# Reading the interface of a minibinder for MraZ

The starting design was a 73-residue minibinder that laid two helices against MraZ, a transcriptional regulator from Bacillota. All structures and binding effects described here were computed, and none was measured experimentally.

Target sequence: MALLLGQYVHNMDPKNRLFIPSSLRDELGQKFVLCTPPNGEKCLFGYAVADWQELAEKVNGQPTGRDLTLRQRFTYLNVDTVTHDSQGRITIKNSFCEYAGLEREVFILGAGRRMEIWDLAAWNRMLEAAKANNEFPAYDFPF

Starting design: SPILEMIRQMFQEQREELLEAYHQEYQRRRQEGKDRGASEEELAAIHDEVKSAYIPAAMSLDLQEFRALAANQ

Here is the predicted structure of the unmutated complex.
Amino acid sequence: MALLLGQYVHNMDPKNRLFIPSSLRDELGQKFVLCTPPNGEKCLFGYAVADWQELAEKVNGQPTGRDLTLRQRFTYLNVDTVTHDSQGRITIKNSFCEYAGLEREVFILGAGRRMEIWDLAAWNRMLEAAKANNEFPAYDFPF
Amino acid sequence: SPILEMIRQMFQEQREELLEAYHQEYQRRRQEGKDRGASEEELAAIHDEVKSAYIPAAMSLDLQEFRALAANQ
Repeated sequence: MALLLGQYVHNMDPKNRLFIPSSLRDELGQKFVLCTPPNGEKCLFGYAVADWQELAEKVNGQPTGRDLTLRQRFTYLNVDTVTHDSQGRITIKNSFCEYAGLEREVFILGAGRRMEIWDLAAWNRMLEAAKANNEFPAYDFPF
Repeated sequence: SPILEMIRQMFQEQREELLEAYHQEYQRRRQEGKDRGASEEELAAIHDEVKSAYIPAAMSLDLQEFRALAANQ
């Protein structure tokens, strides 16, 4: 089970390659899953293969006849398997770059069982909007 | 609504897992610092670094919950 932690900023190169920090690569493995979020977030999620399989089993186990079948198809159609190159980079396919609006600076975030990949400017605009609307409580790290 | 409550519970479990993951990372880095003789200032910096990474992850999770609840109302 992956333990994906930390925050990082790296640039996409002209071939849509993104460096993945070694701490995240070690937890994700050589091959891992990228997908679009099920609720329409304009970012990408990354999972170790085993954690993705566990998530897929939970989704497939939901009791909703026709709706379950459509969710299964949608989930699998928005998925890509990626492999690190010798320099620790992955290639993000064009449709995913367009979905998440990835341009140059990319914010990489360890969210425990998944990695999140955001366009840095889009992440910052989302934070500014949330602050303006008082949408987030004060966060504490109680240790 | 049973669907909304299921969503809230799913995200509460994710928040608990997230906090525990960052707690374990903090304890690991703190112990490594102590083992190498880190000063109190260095140990405080470790805490600040872990906290600064946790907060964006917690915010992202809350945003995803908000959107999931809105989509199912």

Target residues are marked as such below; all others belong to the binder. On helix 1, Tyr22 hydrogen-bonded to the backbone of target Gly6 and Gly110, while Leu19 and Tyr26 rested against target Phe141 and Phe143 in the C-terminal tail. On helix 2, Ser60 and Gln64 hydrogen-bonded to target Glu116, Met59 and Leu63 covered hydrophobic surface around target Met126, Leu127 and Phe136, and Arg67 formed a salt bridge with target Glu41.

Each candidate was made from, and compared with, the best design so far, called the parent.

## Candidate 1: p.Phe66Lys

This helix 2 change was predicted to boost binding. Phe66 had no steady partner, whereas Lys66 lay against target Glu135. A positive side chain probably suited that acidic loop residue, and the gain came even though Gln14 lost its hydrogen bond to target Arg114. Lys66 was carried forward.

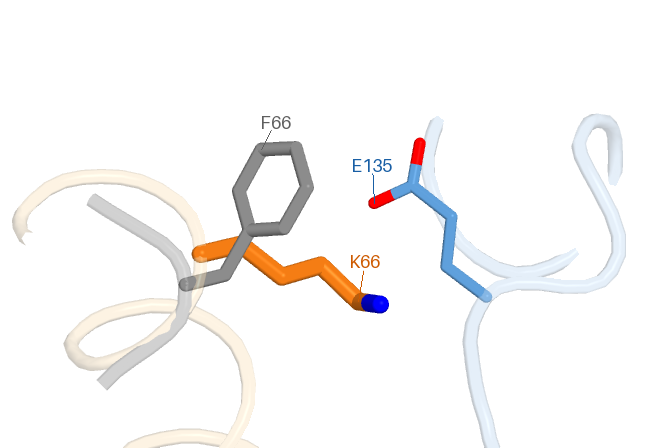
The p.Phe66Lys change beside target Glu135, with the old side chain gray, the new one orange and the target blue. In every panel, a dashed line is a polar contact in that particular model; the discussion ignores those that don't recur across predictions.

## Candidate 2: p.Met10Ile, p.Glu25Asn, p.Ser60Gly

Computed binding went down sharply, and the parent stayed. Position 10 still had no steady contact, and Asn25 met target Leu5 as glutamate had. Gly60, however, gave up serine's hydrogen bond to target Glu116 and only grazed target Trp123. Helix 1 also lost packing on target Phe141. Glycine lacks a side chain and tends to destabilize helices, making it the likeliest culprit, though it was not tested alone.

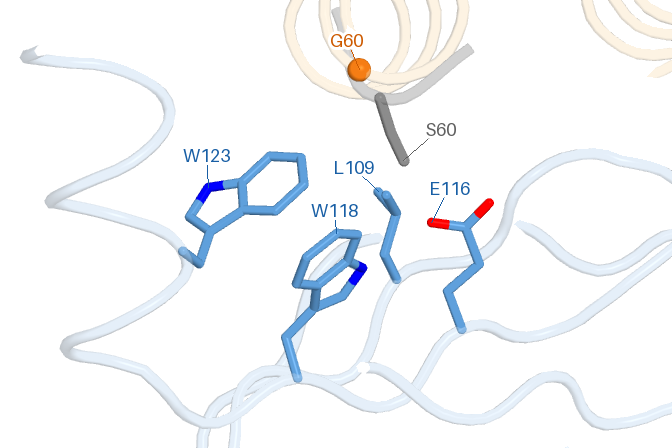
The p.Ser60Gly change among target Leu109, Glu116, Trp118 and Trp123.

## Candidate 3: p.Phe11Met, p.His23Gly, p.Met59Arg

This candidate roughly matched the parent in silico and was not adopted. Position 11 remained without a steady partner, and Gly23 lost most of histidine's contact with target Phe143. Arg59 kept methionine's packing on target Leu127, Phe136 and Tyr139, presumably through its long aliphatic stem, but brought a positive charge near target Lys131. New contacts elsewhere, including Leu19 with target Pro142, may have offset these costs.

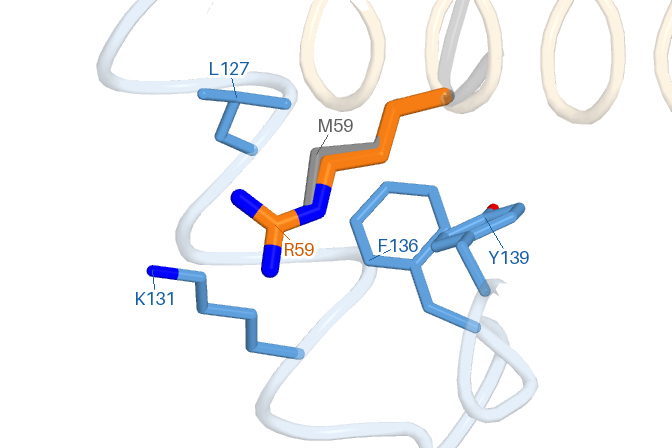
The p.Met59Arg change with target Leu127, Lys131, Phe136 and Tyr139.

## Candidate 4: p.Gln24Arg, p.Glu25Gln, p.Ala68Gly

The combination underperformed badly in silico and was dropped. Positions 24 and 68 still only brushed target Leu3 and Asn39, respectively, and Gln25 stayed against target Leu5. The contacts did not explain so large a decline.

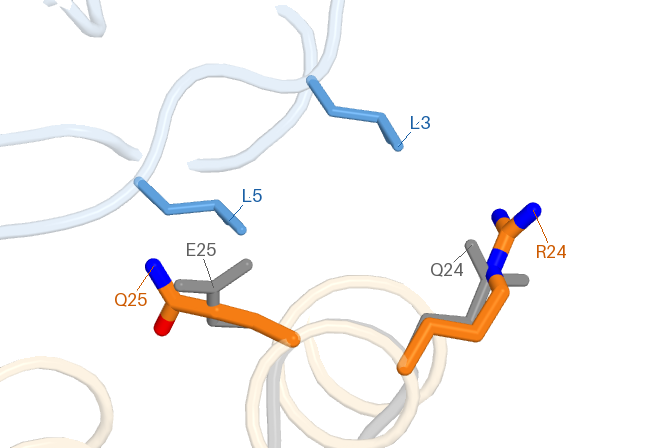
The p.Glu25Gln and p.Gln24Arg changes near target Leu3 and Leu5.

## Candidate 5: p.Gln24Val, p.Tyr26Phe, p.Ser52Gln, p.Ala53Leu

Predicted binding hardly moved, so the parent was retained. Val24 settled against target Leu3, while Leu53 touched target Gly6 less closely than alanine had. Phe26 preserved the ring contacts with target Phe141 and Phe143, and Gln52 kept the backbone hydrogen bond to target Gln7. Those interactions evidently did not require the original hydroxyl groups.

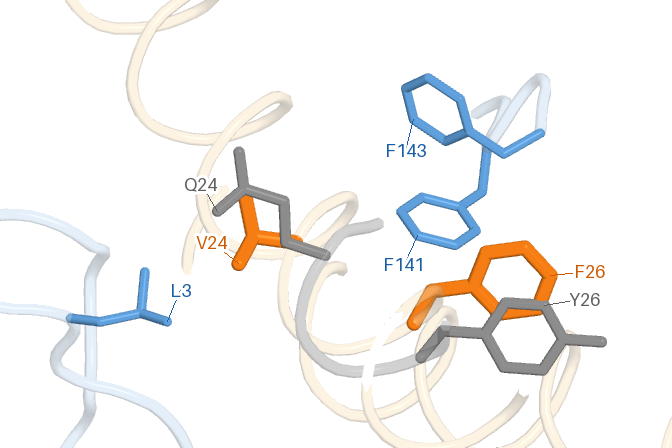
The p.Tyr26Phe and p.Gln24Val changes with target Leu3, Phe141 and Phe143.

## Candidate 6: p.Tyr22Phe

Removing this helix 1 hydroxyl was predicted to diminish binding. The ring still sat against target Leu5 and Phe141, but the hydrogen bonds to the backbone of target Gly6 and Gly110 disappeared. Because the change came alone, it was good evidence that the hydroxyl helped anchor the helix. Tyr22 was kept.

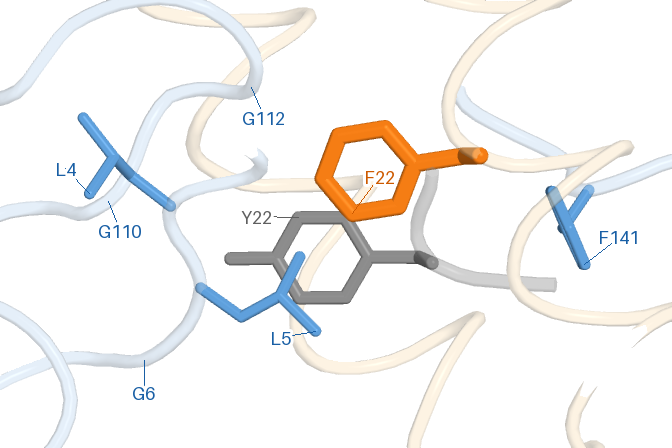
The p.Tyr22Phe change among target Leu5, Gly6, Gly110 and Phe141.

## Candidate 7: p.Tyr22His, p.Ala57Met, p.Asp62Pro, p.Gln64Met

Computed binding fell steeply, and the set was discarded. The binder could not be placed reliably, so its new contacts were unknown. In the parent, Tyr22, Asp62 and Gln64 had all hydrogen-bonded to MraZ, and Ala57 had fitted against target Leu109 and Ala111. Disturbing these together, while putting a helix-breaking proline into helix 2, may have been too much for the interface.

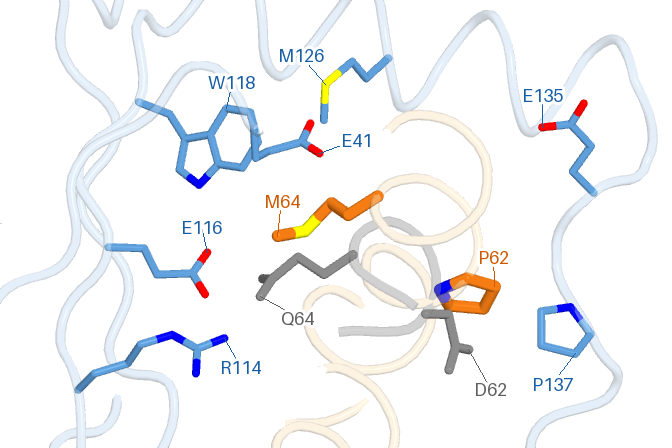
The p.Gln64Met and p.Asp62Pro changes with target Glu41, Arg114, Glu116, Glu135 and Pro137.

## Candidate 8: p.Leu63Phe

A ring at this helix 2 position left computed binding about level. Leucine had touched target Met126 and Phe136; phenylalanine lay along the target helix at Trp123, Met126 and Ala130. Meanwhile Gln64 and Lys66 lost their packing on target Glu41 and Glu135, respectively. It looked like an even trade, and the parent kept Leu63.

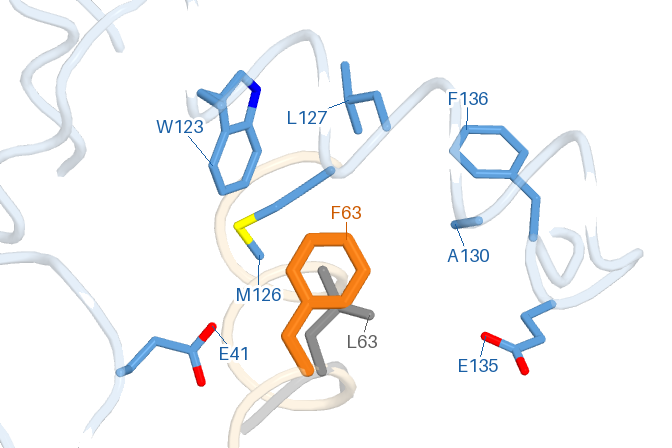
The p.Leu63Phe change beside target Trp123, Met126, Ala130 and Phe136.

## Candidate 9: p.Gln14Arg, p.Pro56Glu, p.Arg67Glu

These changes were predicted to diminish binding greatly, and none was kept. Glu56 gained a hydrogen bond to target Trp123, but put a carboxylate against hydrophobic target Phe107 and Leu109. Arg14 approached target Arg114, and Glu67 remained beside target Glu41 while losing target Asn39 and Gly40. Like-charge repulsion and the cost of burying a charge could each have contributed.

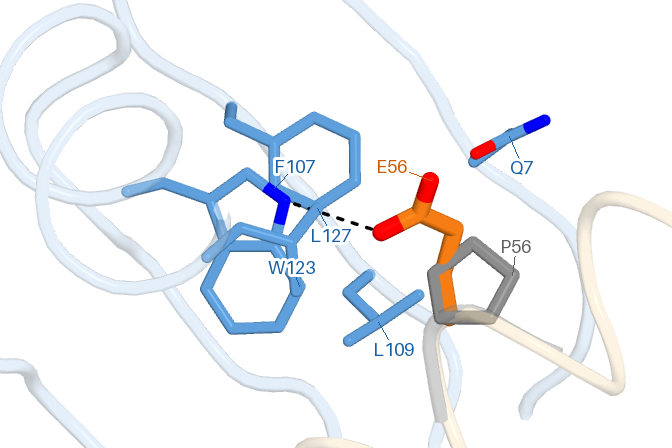
The p.Pro56Glu change among target Gln7, Phe107, Leu109 and Trp123.

## Candidate 10: p.Leu18Ile, p.Asp62Phe, p.Leu63Met

This candidate outperformed the parent in silico and replaced it. Ile18 kept the contact with target Ala111, and Met63 held target Met126 but not Phe136. Position 62 changed most: aspartate's hydrogen bond to target Tyr139 gave way to a ring resting on target Glu135, Phe136 and Pro137. Broader coverage of that loop plausibly helped, although no change was isolated.

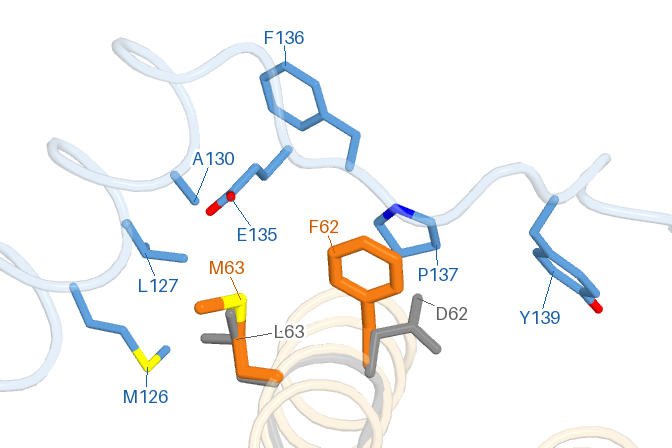
The p.Leu63Met and p.Asp62Phe changes with target Met126, Glu135, Phe136, Pro137 and Tyr139.

## Candidate 11: p.Leu19Thr, p.Lys51Arg, p.Pro56Thr, p.Met63Phe

Computed binding went up, and all four changes were carried forward. Thr19 stayed on target Pro142. Where Lys51 had leaned on target Phe141, Arg51 lay against target Phe143 and hydrogen-bonded to its backbone. Thr56 retained proline's contacts with target Phe107 and Trp123, reached target Leu109 and hydrogen-bonded to target Gln7; its methyl and hydroxyl seemed suited to this mixed surface.

Phe63 extended beyond target Met126 to target Trp123, Leu127 and Ala130. Phenylalanine here had been neutral relative to leucine in candidate 8, a further reason not to credit it alone.

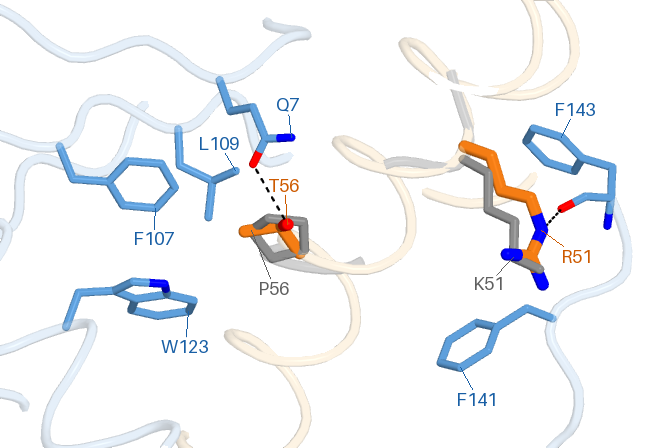
The p.Pro56Thr and p.Lys51Arg changes with target Gln7, Phe107, Leu109, Trp123, Phe141 and Phe143.

## Candidate 12: p.Glu17Leu

This helix 1 change made no appreciable difference to predicted binding and was left behind. Glu17 had only skimmed target Arg113, while leucine nestled against target Gly112 and Arg113. The added contact brought no gain, perhaps because this loop offered little hydrophobic surface.

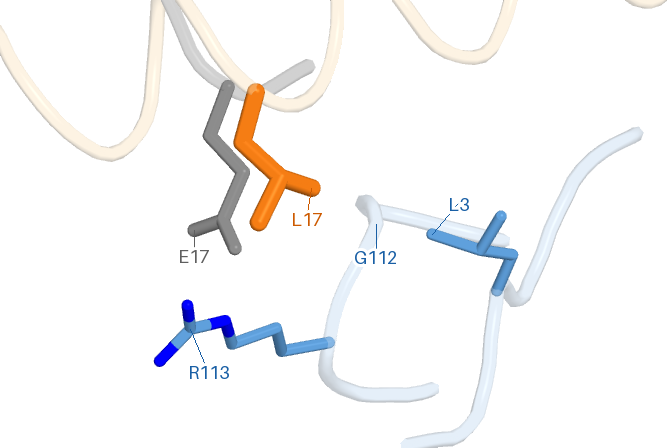
The p.Glu17Leu change near target Leu3, Gly112 and Arg113.

## Candidate 13: p.Ser60Ile

Isoleucine underperformed serine by a wide margin in silico. It packed against target Leu109, Trp118 and Trp123 but could not hydrogen-bond to target Glu116, and nearby Phe63 lost target Trp123 and Leu127. Together with the glycine in candidate 2, this suggested a site that needed a small hydrogen-bond donor despite its hydrophobic surroundings. Ser60 remained.

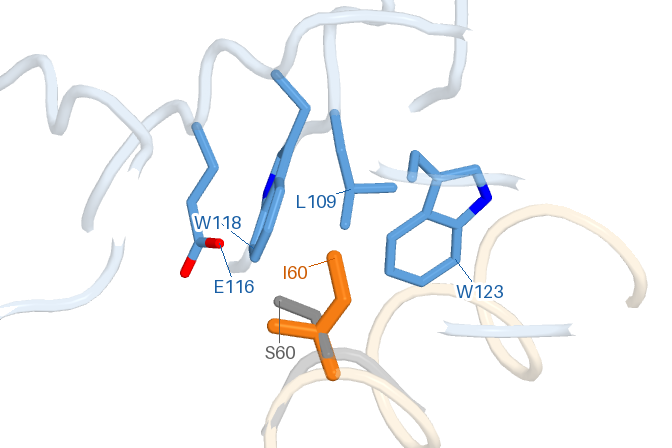
The p.Ser60Ile change among target Leu109, Glu116, Trp118 and Trp123.

## Candidate 14: p.Ala58Val

With this modest enlargement on helix 2, computed binding dropped sharply. Ala58 had sat against target Phe141; Val58 instead met target Gln7, with the whole binder in a different pose. The branched side chain may not have fitted the original arrangement. The parent stood.

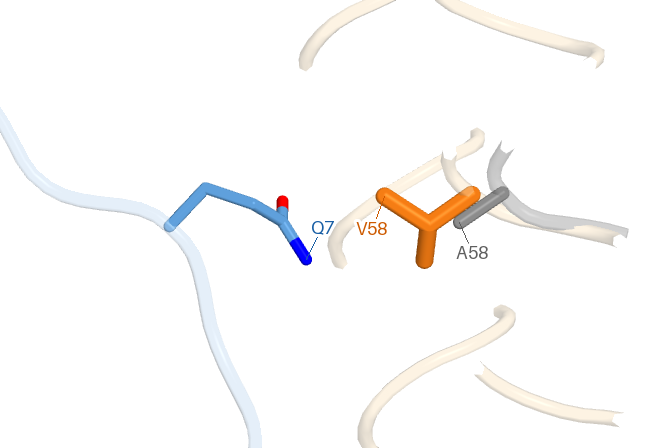
The p.Ala58Val change near target Gln7, with the old binder laid onto the new pose.

## Candidate 15: p.Arg15Gln

This helix 1 change was predicted to diminish binding severely and was rejected. Arg15 had lain against target Tyr139, whereas glutamine found no lasting partner and the binder docked differently. Arginine's long side chain and flat, charged tip suit aromatic rings, so it may have helped hold the tail of MraZ in place.

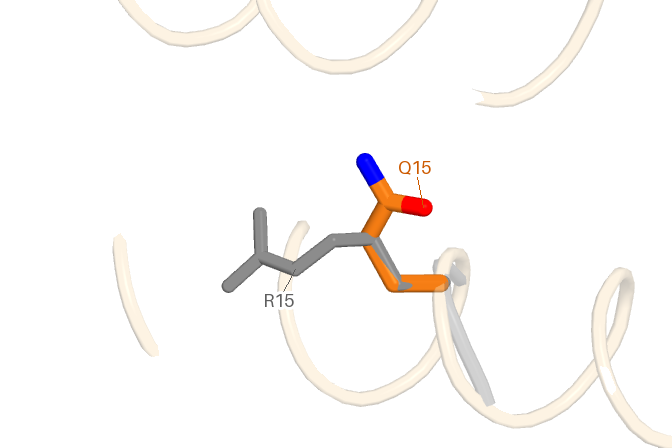
The p.Arg15Gln change, with the old binder laid onto the new pose and no target residue close enough to draw.

## Candidate 16: p.Ile7Met, p.Thr19Lys, p.Tyr22Trp, p.Lys66Arg

In silico, the candidate greatly underperformed the parent, which was retained. Met7 gained contact with target Phe74, and Arg66 preserved the salt bridge that Lys66 by now made with target Glu135. Lys19, though, largely slipped off target Pro142, and Arg51 lost target Phe143. Trp22 spread over target Gly110 to Gly112 but lacked tyrosine's hydrogen bonds. That echoed candidate 6, although the other changes may have shared responsibility.

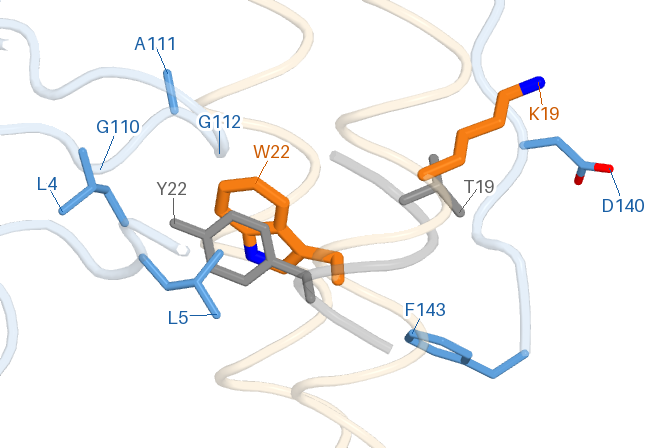
The p.Tyr22Trp and p.Thr19Lys changes with target Leu5, Gly110, Ala111, Gly112 and Asp140.

## Candidate 17: p.Ile7Leu, p.Leu61Val, p.Phe62Asp, p.Arg67Met

Computed binding went far down, leaving the parent in place. Positions 7 and 61 made little or no contact before or after. Asp62 returned to target Tyr139, abandoning the loop surface that phenylalanine had covered. Met67 lost the salt bridge to target Glu41 and the packing on target Asn39 and Gly40. Either loss could have mattered, as could the separation of Arg15 and Arg51 from their former partners.

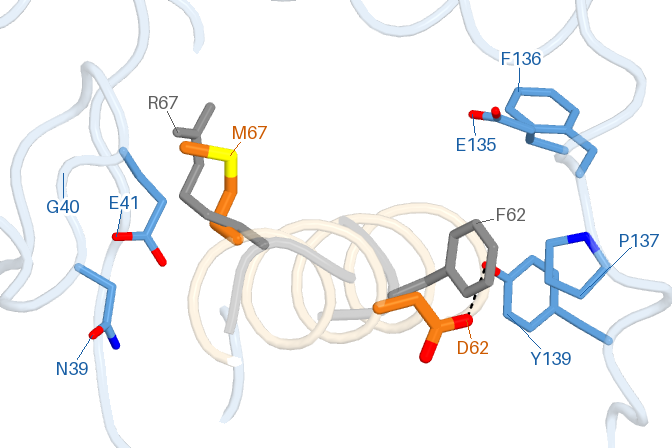
The p.Phe62Asp and p.Arg67Met changes with target Asn39, Gly40, Glu41, Phe136, Pro137 and Tyr139.

## Candidate 18: p.Phe63Leu, p.Lys66Ala, p.Arg67Glu

These helix 2 changes were predicted to diminish binding substantially and were not kept. Leu63 covered less of the target helix, Ala66 lost the salt bridge to target Glu135, and Glu67 put a negative charge where arginine had paired with target Glu41. As in candidates 9 and 17, losing Arg67 accompanied a large decline, but it was never changed alone.

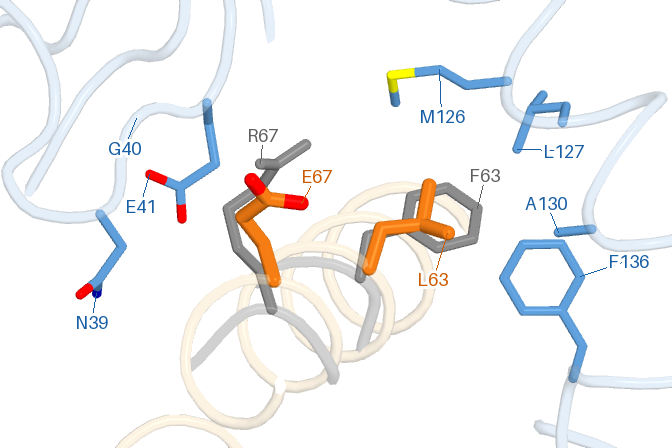
The p.Phe63Leu and p.Arg67Glu changes with target Asn39, Glu41, Met126, Leu127, Ala130 and Phe136.

## The final design

Candidate 11 was the best overall and far outperformed the starting design in silico. It carried p.Leu18Ile, p.Leu19Thr, p.Lys51Arg, p.Pro56Thr, p.Asp62Phe, p.Leu63Phe and p.Phe66Lys.

Final sequence: SPILEMIRQMFQEQREEITEAYHQEYQRRRQEGKDRGASEEELAAIHDEVRSAYITAAMSLFFQEKRALAANQ

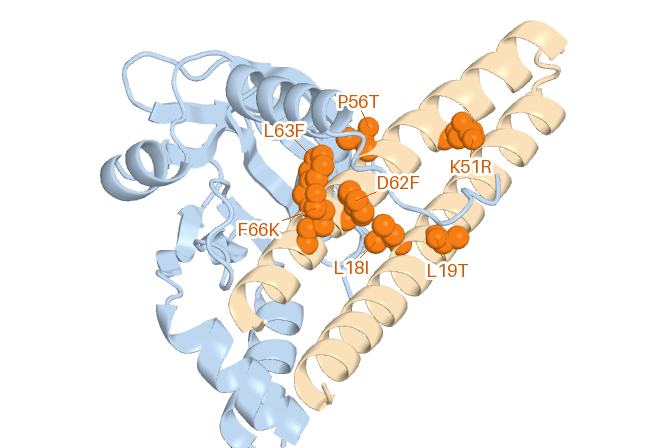
The whole final complex, with MraZ pale blue, the binder pale orange and side chains that differ from the start as orange spheres.

## What MraZ wants from a binder

The clearest evidence came from single changes. The predictions favored tyrosine at 22 for bonding to the target backbone, serine at 60 for target Glu116, a small alanine at 58 against target Phe141, arginine at 15 on target Tyr139, and lysine at 66 beside target Glu135.

Less certainly, since the changes came in groups, they favored phenylalanine at 62 on the target loop around Phe136, threonine at 56 between target Gln7 and its hydrophobic neighbors, and arginines at 51 and 67 for target Phe143 and Glu41, respectively. Position 63 accepted more than one hydrophobic side chain against target Met126.

The predictions argued against losing the hydrogen bonds at 22 or 60, adding bulk at 58 or 60, and probably against placing like charges near target Glu41 or Arg114, or proline at 62. Extra packing did not make up for lost polar anchors in the modelled complexes.